# Mutating an antibody Fv against a Holdemanella DUF6291 protein

The target is a DUF6291 domain-containing protein from Holdemanella.

Target sequence: MVDNSKPKTQKIGMVVYFDWIDTLDSLSDKQSSDLMKHILKYGKSLYEGTEIAPPSDPFVKLAFQTMKGQLDRDYQKWLNKCEQNKRNIMKRYNKDESNFDPLNP

The site is a short loop and the helices around it. The binder is an antibody Fv of 227 residues.

Starting design: VH: EVQLQQSGAELVKPGASVKISCKASGYISASDFMNWVKQSRGKSLEWIGYIALGFGNANYNQRFKGKATLTVDKSSSTAYIQLNSLTSEDSAVYYCARSEPTGTSGFDYWGQGTSVTVSS VL: DIVMTQTTSSLSASLGDRVTISCRASQDVFKLLNWYQQKPDGTVKLLLYYASNLASGVPSRFSGSGSGTDYSLTISNLEPEDIATYYCQQRSPGKTTFGGGTKLEIK

Predicted complex (target, then binder):
Amino acid sequence: MVDNSKPKTQKIGMVVYFDWIDTLDSLSDKQSSDLMKHILKYGKSLYEGTEIAPPSDPFVKLAFQTMKGQLDRDYQKWLNKCEQNKRNIMKRYNKDESNFDPLNP
Amino acid sequence: EVQLQQSGAELVKPGASVKISCKASGYISASDFMNWVKQSRGKSLEWIGYIALGFGNANYNQRFKGKATLTVDKSSSTAYIQLNSLTSEDSAVYYCARSEPTGTSGFDYWGQGTSVTVSS
Amino acid sequence: DIVMTQTTSSLSASLGDRVTISCRASQDVFKLLNWYQQKPDGTVKLLLYYASNLASGVPSRFSGSGSGTDYSLTISNLEPEDIATYYCQQRSPGKTTFGGGTKLEIK
């Protein structure tokens, strides 16, 4: 049985935001580096359905919390688009043929 | 606030299957995970696995592979655990509990628990 | 697997006491350590996360400390509602384990 709960991701990037400049400017160079790494790892973990460790630095952890909301919203938008695309494919197949598997186009 | 409501107690015969539901209400992010935890009478909590609420991807404790199957119905905000080939060793209370991917808030919301009793 | 050990399985104390419950990990868990309270009726709630952060709605008489392999939960000014079993949990990504629990009884 194909495990539909672990799709191979096609997503290779993420949106970053100009609003983050002020937060990054308020942190040390090491903290900013750690924060950006964590943002990327968190984003990737959403599209893989996997857990990651939180940042160890309390200031990085706090700063990330101010950005997490936008990453979660972007992920939800992506999920909604994937679901809409699946429904559109199923509508075409219900009109033409029933043999297409939308999980293996 | 987040609230997790589980389905009612189950009394089943050995060899049967059971499916427990966990319905979430309140602010549940697609980024969140639903965990399942087993507690046999007089024993500690044992983690079964989680399912990513957005993707529906499941990750299992190896001890429960083949015993448990985790699914989610996104339209009803309900997560499920199915337990197969039940034996007396599966008699326990089963909990659902929410977490975030980073673990920064732990398992911050728990269902009330569902008692499963396997008897001949 | 990371083994979580709560050496004291049962503890008795008087109202108003200060009690400390210990938890030891078989390896460093980098403060990815949570504490849970399970009431006698079976309800479970998060008390502390990341070793020392109070969860929402938890009274300040609860506190946590520790690092590396050794962690503790302290309850100051023990109240009747604190009758419960307390579990530690390590939360390494992808796999988590619980301690055996410490049952707190009030004399």

Residues are numbered sequentially along each chain, with no antibody numbering scheme. The target loop runs from Gly49 to Pro54, and helices contribute residues including Tyr42, Lys61, Asp72 and Tyr75. All structures and binding effects here come from computation rather than measurement.

## 1. Heavy-chain Phe55Thr

In simulations of the complex, the Phe55Thr mutant is predicted to bind more favorably than the starting design. In CDR-H2, phenylalanine lies against target Tyr47 and Glu48 while its backbone hydrogen-bonds to Tyr75. Threonine keeps that bond and rests on Tyr75 instead, and heavy-chain Asn59 gains a hydrogen bond to the target Gly49 backbone. Removing the ring may let CDR-H2 settle more comfortably. The mutation is carried forward.

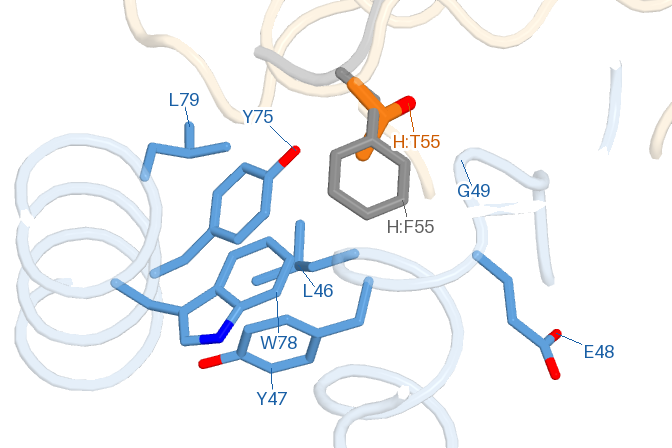
Heavy-chain Phe55Thr near target Tyr47, Glu48 and Tyr75, with the old side chain gray, the new one orange and target residues blue. Dashes in these pictures mark polar contacts in a single prediction; the text counts only contacts that most of the models share.

## 2. Heavy-chain Phe33Leu

The Phe33Leu mutant is predicted to associate far less readily than the best design so far. Phe33, in CDR-H1, covers target Gly49, Thr50 and Glu51. Leucine makes no lasting contact, and the Fv docks differently. A branched side chain may be a poor substitute for a flat ring against this loop. Phe33 stays.

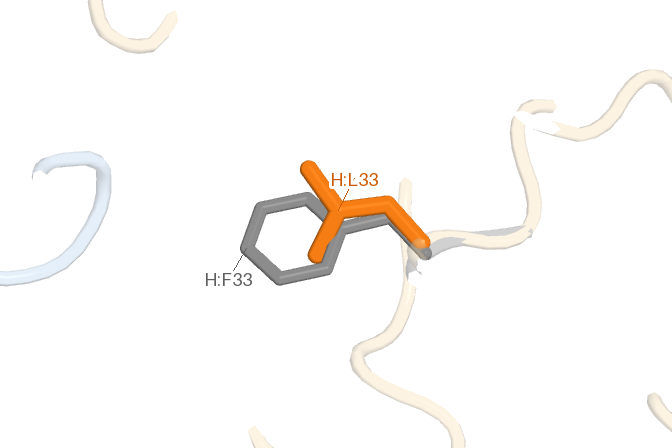
Heavy-chain Phe33Leu, with the old binder laid onto the new pose and no target residue close enough to draw.

## 3. Heavy-chain Ser31Asn/light-chain Arg91His

The predicted affinity of the Ser31Asn/Arg91His mutant falls sharply. Beforehand, Ser31 in CDR-H1 hydrogen-bonds to target Asp72, and Arg91 in CDR-L3 forms a salt bridge with target Glu51. The mutant cannot be placed reliably on the target, so its contacts are unknown. Histidine, shorter and mostly uncharged, would probably lose the salt bridge, but either mutation could be responsible. Neither is kept.

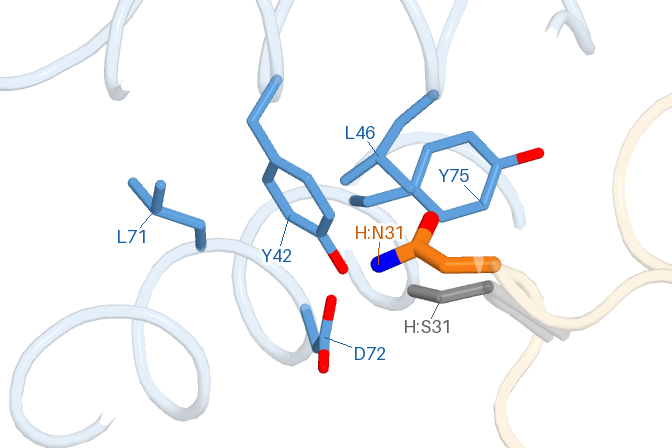
Heavy-chain Ser31Asn near target Asp72 and Tyr75, with the mutant laid onto the earlier design's pose.

## 4. Heavy-chain Ser31Thr/light-chain Val29Ile

For modelled binding to the target, Ser31Thr/Val29Ile is about neutral. Threonine exchanges serine's hydrogen bond for packing against target Leu46, Asp72 and Tyr75, perhaps an even trade. Position 29, in CDR-L1, has no persistent target contact with either side chain. Elsewhere, light-chain Tyr50 loses touch with target Lys61. The pair is not carried forward.

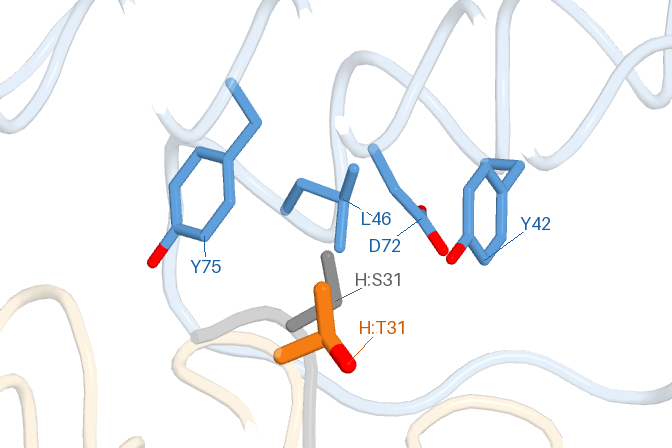
Heavy-chain Ser31Thr beside target Leu46, Asp72 and Tyr75.

## 5. Heavy-chain Phe33Thr

Phe33Thr is expected to disfavor complex formation relative to the best design so far. The ring's contacts with target Gly49, Thr50 and Glu51 disappear, threonine forms no stable ones of its own, and the binding orientation changes. The predicted penalty is milder than with leucine, but both results suggest that a ring here helps seat the Fv. The mutation is dropped.

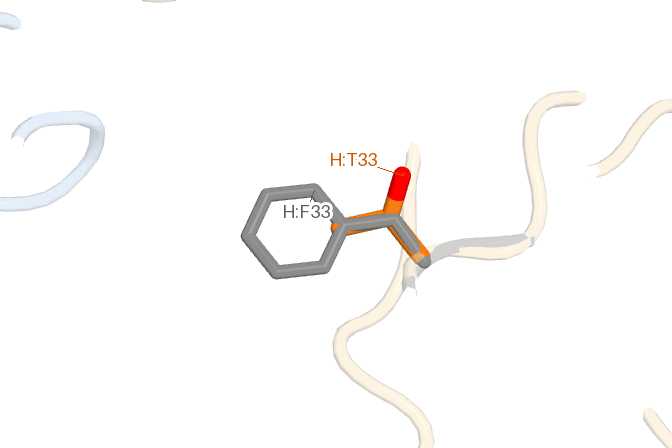
Heavy-chain Phe33Thr, with the old binder superimposed on the new pose and no target residue within drawing range.

## 6. Heavy-chain Phe33His/Pro101Ile

The Phe33His/Pro101Ile mutant is computed to be affinity-enhancing. His33 keeps a flat ring, although it touches only Thr50 of phenylalanine's target partners. In CDR-H3, Pro101 rests on target Tyr42 and shares a backbone-to-backbone hydrogen bond with Ile52. Isoleucine preserves both interactions and adds packing against Ser45, Leu46 and Ile52, plausibly filling a largely hydrophobic patch.

Heavy-chain Tyr50 also moves its hydrogen bond from the backbone of target Glu51 to that of Gly49, and light-chain Tyr50 leaves target Lys61. This mutant alone cannot divide the credit between its mutations. Both are carried forward.

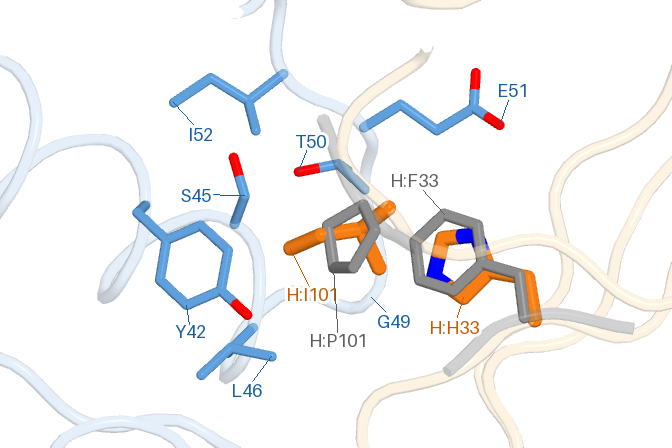
Heavy-chain Phe33His/Pro101Ile with target Tyr42, Ser45, Leu46, Thr50 and Ile52.

## 7. Heavy-chain Gly103Leu

In the simulated complex, the Gly103Leu mutant is predicted to bind more favorably than the best design so far. This CDR-H3 glycine only grazes target Ile52. Leucine lies along Glu51, Ile52 and Ala53, and its backbone hydrogen-bonds to that of Ile52. Light-chain Pro93 loses its contacts with those same residues, so CDR-H3 appears to take over this stretch, with the added backbone bond perhaps tipping the balance. Leu103 is kept.

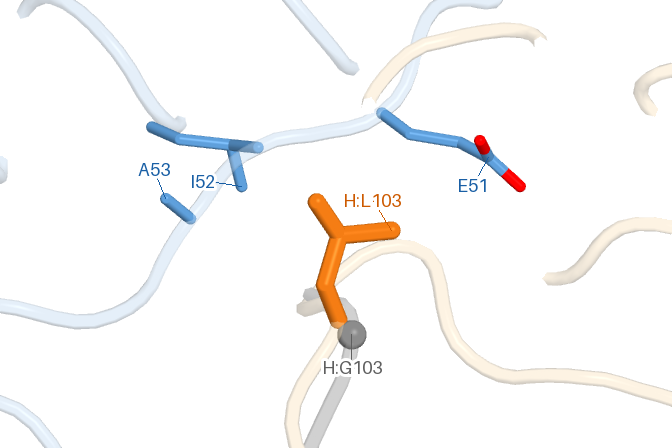
Heavy-chain Gly103Leu against target Glu51, Ile52 and Ala53.

## 8. Heavy-chain Glu100Gln/Leu103Arg

The Glu100Gln/Leu103Arg mutant is predicted to associate much less readily than the best design so far. In CDR-H3, Glu100 has a marginal contact with target Lys68, whereas glutamine has no consistent partner. Arg103 gives up leucine's packing and backbone bond, merely brushing target Phe59 as the Fv adopts another orientation. Both mutations make CDR-H3 more positive, which may suit the nearby target lysines poorly, but their effects cannot be separated. Both are discarded.

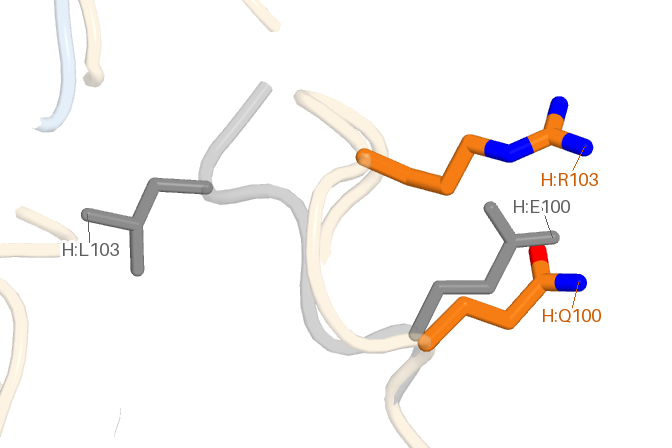
Heavy-chain Glu100Gln/Leu103Arg, with the old binder laid onto the new pose and no target residue near enough to show.

## 9. Heavy-chain Ser31Ile/light-chain Leu32Gly

Computed affinity drops steeply for the Ser31Ile/Leu32Gly mutant. Ile31 replaces the hydrogen bond to target Asp72 with packing against Leu46, Asp72 and Tyr75. In CDR-L1, glycine removes the side chain that rests on target Pro54. Heavy-chain Thr55 also loses its backbone bond to target Tyr75. Threonine at position 31 makes similar contacts without an evident penalty, which casts suspicion on Leu32Gly, though the bulkier isoleucine may contribute. Neither mutation is retained.

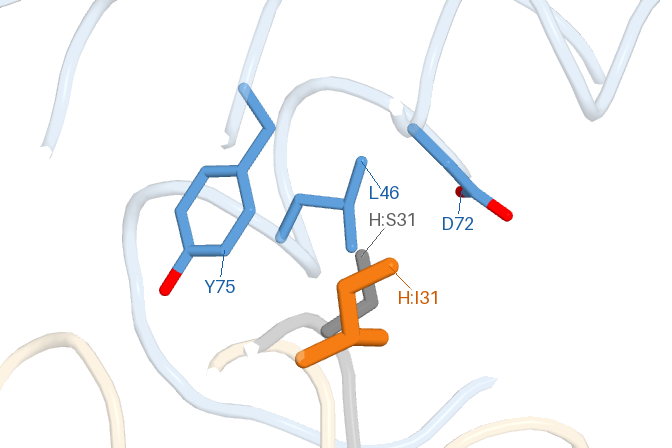
Heavy-chain Ser31Ile near target Leu46, Asp72 and Tyr75.

## 10. Heavy-chain Ile101Tyr

For predicted binding, Ile101Tyr is strongly detrimental. Isoleucine fits among target Tyr42, Ser45, Leu46 and Ile52, while the tyrosine mutant yields no trustworthy arrangement of the complex. The ring may be too large for that space, although there are no reliable new contacts to confirm this. Ile101 stays.

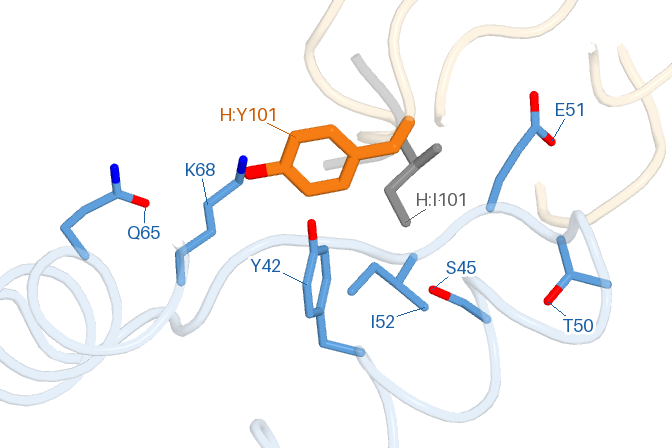
Heavy-chain Ile101Tyr with target Tyr42, Ser45, Ile52 and Lys68.

## 11. Heavy-chain Ile101Pro

Ile101Pro is expected to disfavor complex formation. Restoring proline keeps the backbone bond to target Ile52 but loses the packing against Tyr42, Ser45, Leu46 and Ile52. Heavy-chain His33 also comes away from target Thr50. Because only position 101 changes, this mutant indicates that isoleucine helps in its own right, probably through its side-chain packing. The best design so far is unchanged.

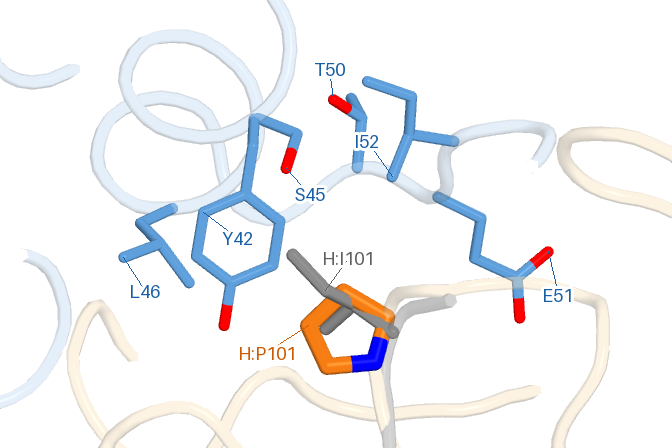
Heavy-chain Ile101Pro among target Tyr42, Ser45, Leu46 and Ile52.

## 12. Heavy-chain Thr55Leu

The prediction classes Thr55Leu as roughly affinity-neutral. Leucine trades threonine's packing against target Tyr75 for contacts with Tyr47, Glu48 and Trp78, while the backbone bond to Tyr75 persists. Heavy-chain Ala52 loses its contact with target Gly49. The gains and losses may cancel, leaving two quite different nonaromatic side chains about equally suitable. Thr55 is retained.

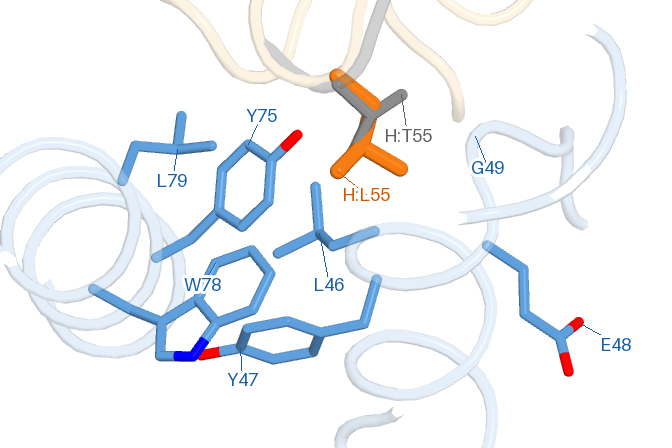
Heavy-chain Thr55Leu near target Tyr47, Glu48, Tyr75 and Trp78.

## 13. Heavy-chain Leu103Tyr

In simulations, the Leu103Tyr mutant is predicted to bind far less favorably than the best design so far. Tyrosine keeps leucine's contacts with target Glu51, Ile52 and Ala53, including the backbone bond, and adds a hydrogen bond to the Ala53 backbone. However, light-chain Leu32 separates from target Pro54. The larger ring may crowd its neighbors, but the contacts do not fully explain so large a penalty. Leu103 stays.

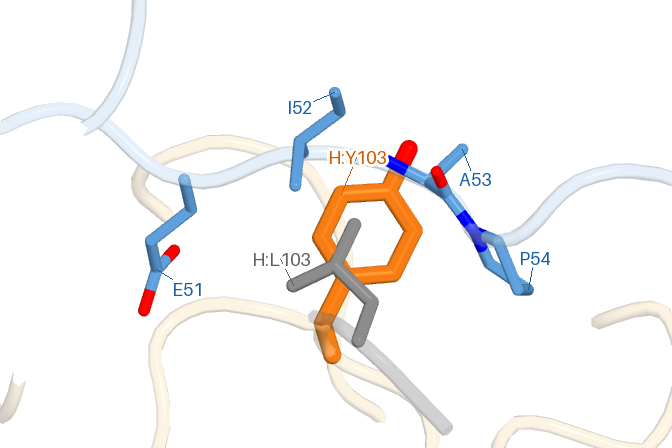
Heavy-chain Leu103Tyr along target Glu51, Ile52, Ala53 and Pro54.

## 14. Light-chain Ser92Thr

The Ser92Thr mutant is predicted to associate about as readily as the best design so far. At this CDR-L3 position, serine and threonine both only skim target Glu51, so the added methyl group seems to have little to act on. The mutation is not kept.

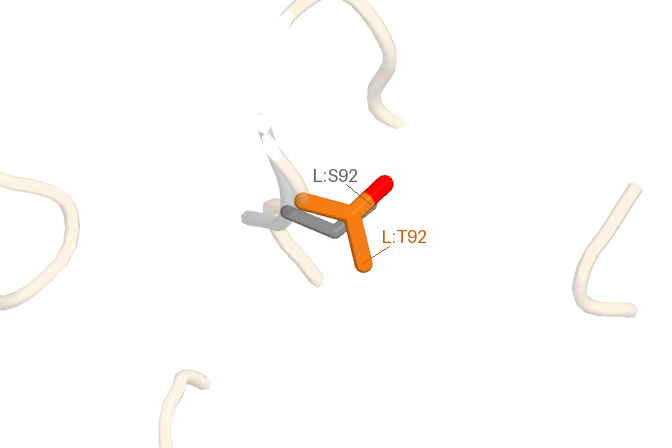
Light-chain Ser92Thr, with no target residue close enough to draw.

## 15. Heavy-chain Thr104Asp

The modelled affinity of the Thr104Asp mutant rises above that of the best design so far. Thr104, in CDR-H3, sits against target Pro54. Aspartate holds that contact and adds a salt bridge to target Lys61. The gain probably comes from supplying a complementary charge with little change in size. Asp104 is carried forward.

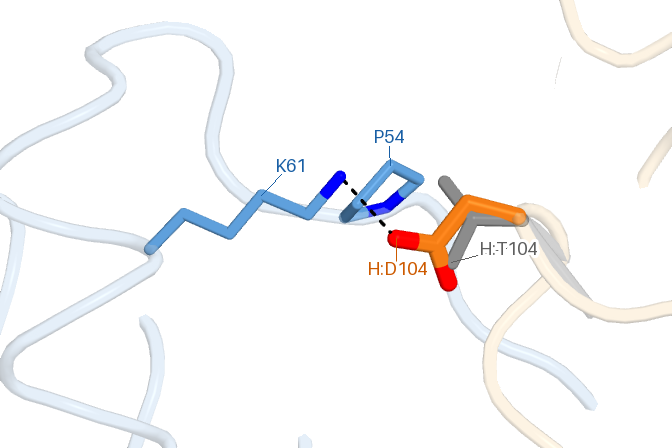
Heavy-chain Thr104Asp with target Pro54 and Lys61.

## 16. Heavy-chain Asn57Asp

For computed binding, Asn57Asp is essentially neutral. In the best design so far, this CDR-H2 asparagine hydrogen-bonds to the target Glu48 backbone. Aspartate lacks the amide donor and makes only glancing contact with Tyr47, Glu48 and Gly49, which suggests that the lost bond contributes little overall. Asn57 stays.

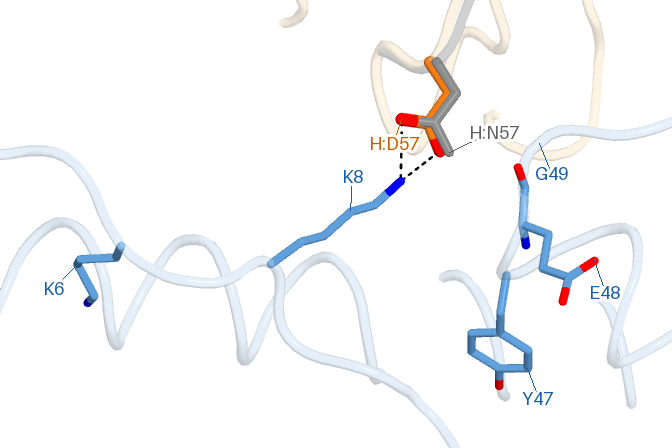
Heavy-chain Asn57Asp near target Tyr47, Glu48 and Gly49.

## The best design and what the target favors

The best design overall is mutant 15, which carries heavy-chain Phe33His/Phe55Thr/Pro101Ile/Gly103Leu/Thr104Asp and the starting light chain. It is predicted to bind far better than the starting design, and its interface is modelled with confidence.

Final design: VH: EVQLQQSGAELVKPGASVKISCKASGYISASDHMNWVKQSRGKSLEWIGYIALGTGNANYNQRFKGKATLTVDKSSSTAYIQLNSLTSEDSAVYYCARSEITLDSGFDYWGQGTSVTVSS VL: DIVMTQTTSSLSASLGDRVTISCRASQDVFKLLNWYQQKPDGTVKLLLYYASNLASGVPSRFSGSGSGTDYSLTISNLEPEDIATYYCQQRSPGKTTFGGGTKLEIK

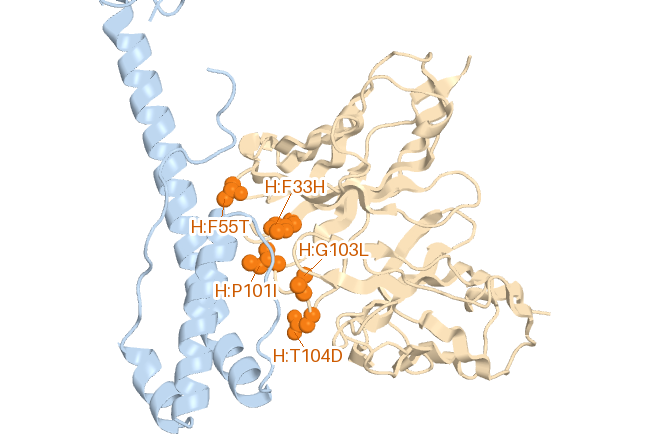
The whole final complex, with the target pale blue, the binder pale orange and side chains that differ from the start as orange spheres.

The predictions favor a binder whose CDR-H3 pairs its backbone with that of target Ile52 and surrounds it with medium-sized aliphatic side chains. Heavy-chain Ile101 covers the patch around target Tyr42 and Leu46, while heavy-chain Leu103 follows the target loop from Glu51 to Ala53. Beside them, a short acidic side chain at heavy-chain position 104 meets target Lys61.

Around this core, the favored designs have a flat ring at heavy-chain position 33, next to target Thr50. They also keep light-chain Leu32 on target Pro54 and light-chain Arg91 paired with target Glu51, although neither is mutated alone. Heavy-chain position 55 bonds to target Tyr75 through its backbone and does better with threonine or leucine than with phenylalanine. Threonine appears tolerated at heavy-chain 31 and light-chain 92, as does aspartate at heavy-chain 57.

On the heavy chain, the predictions argue against leucine or threonine at 33, proline or tyrosine at 101, glycine or tyrosine at 103 and, more tentatively, added positive charge in CDR-H3.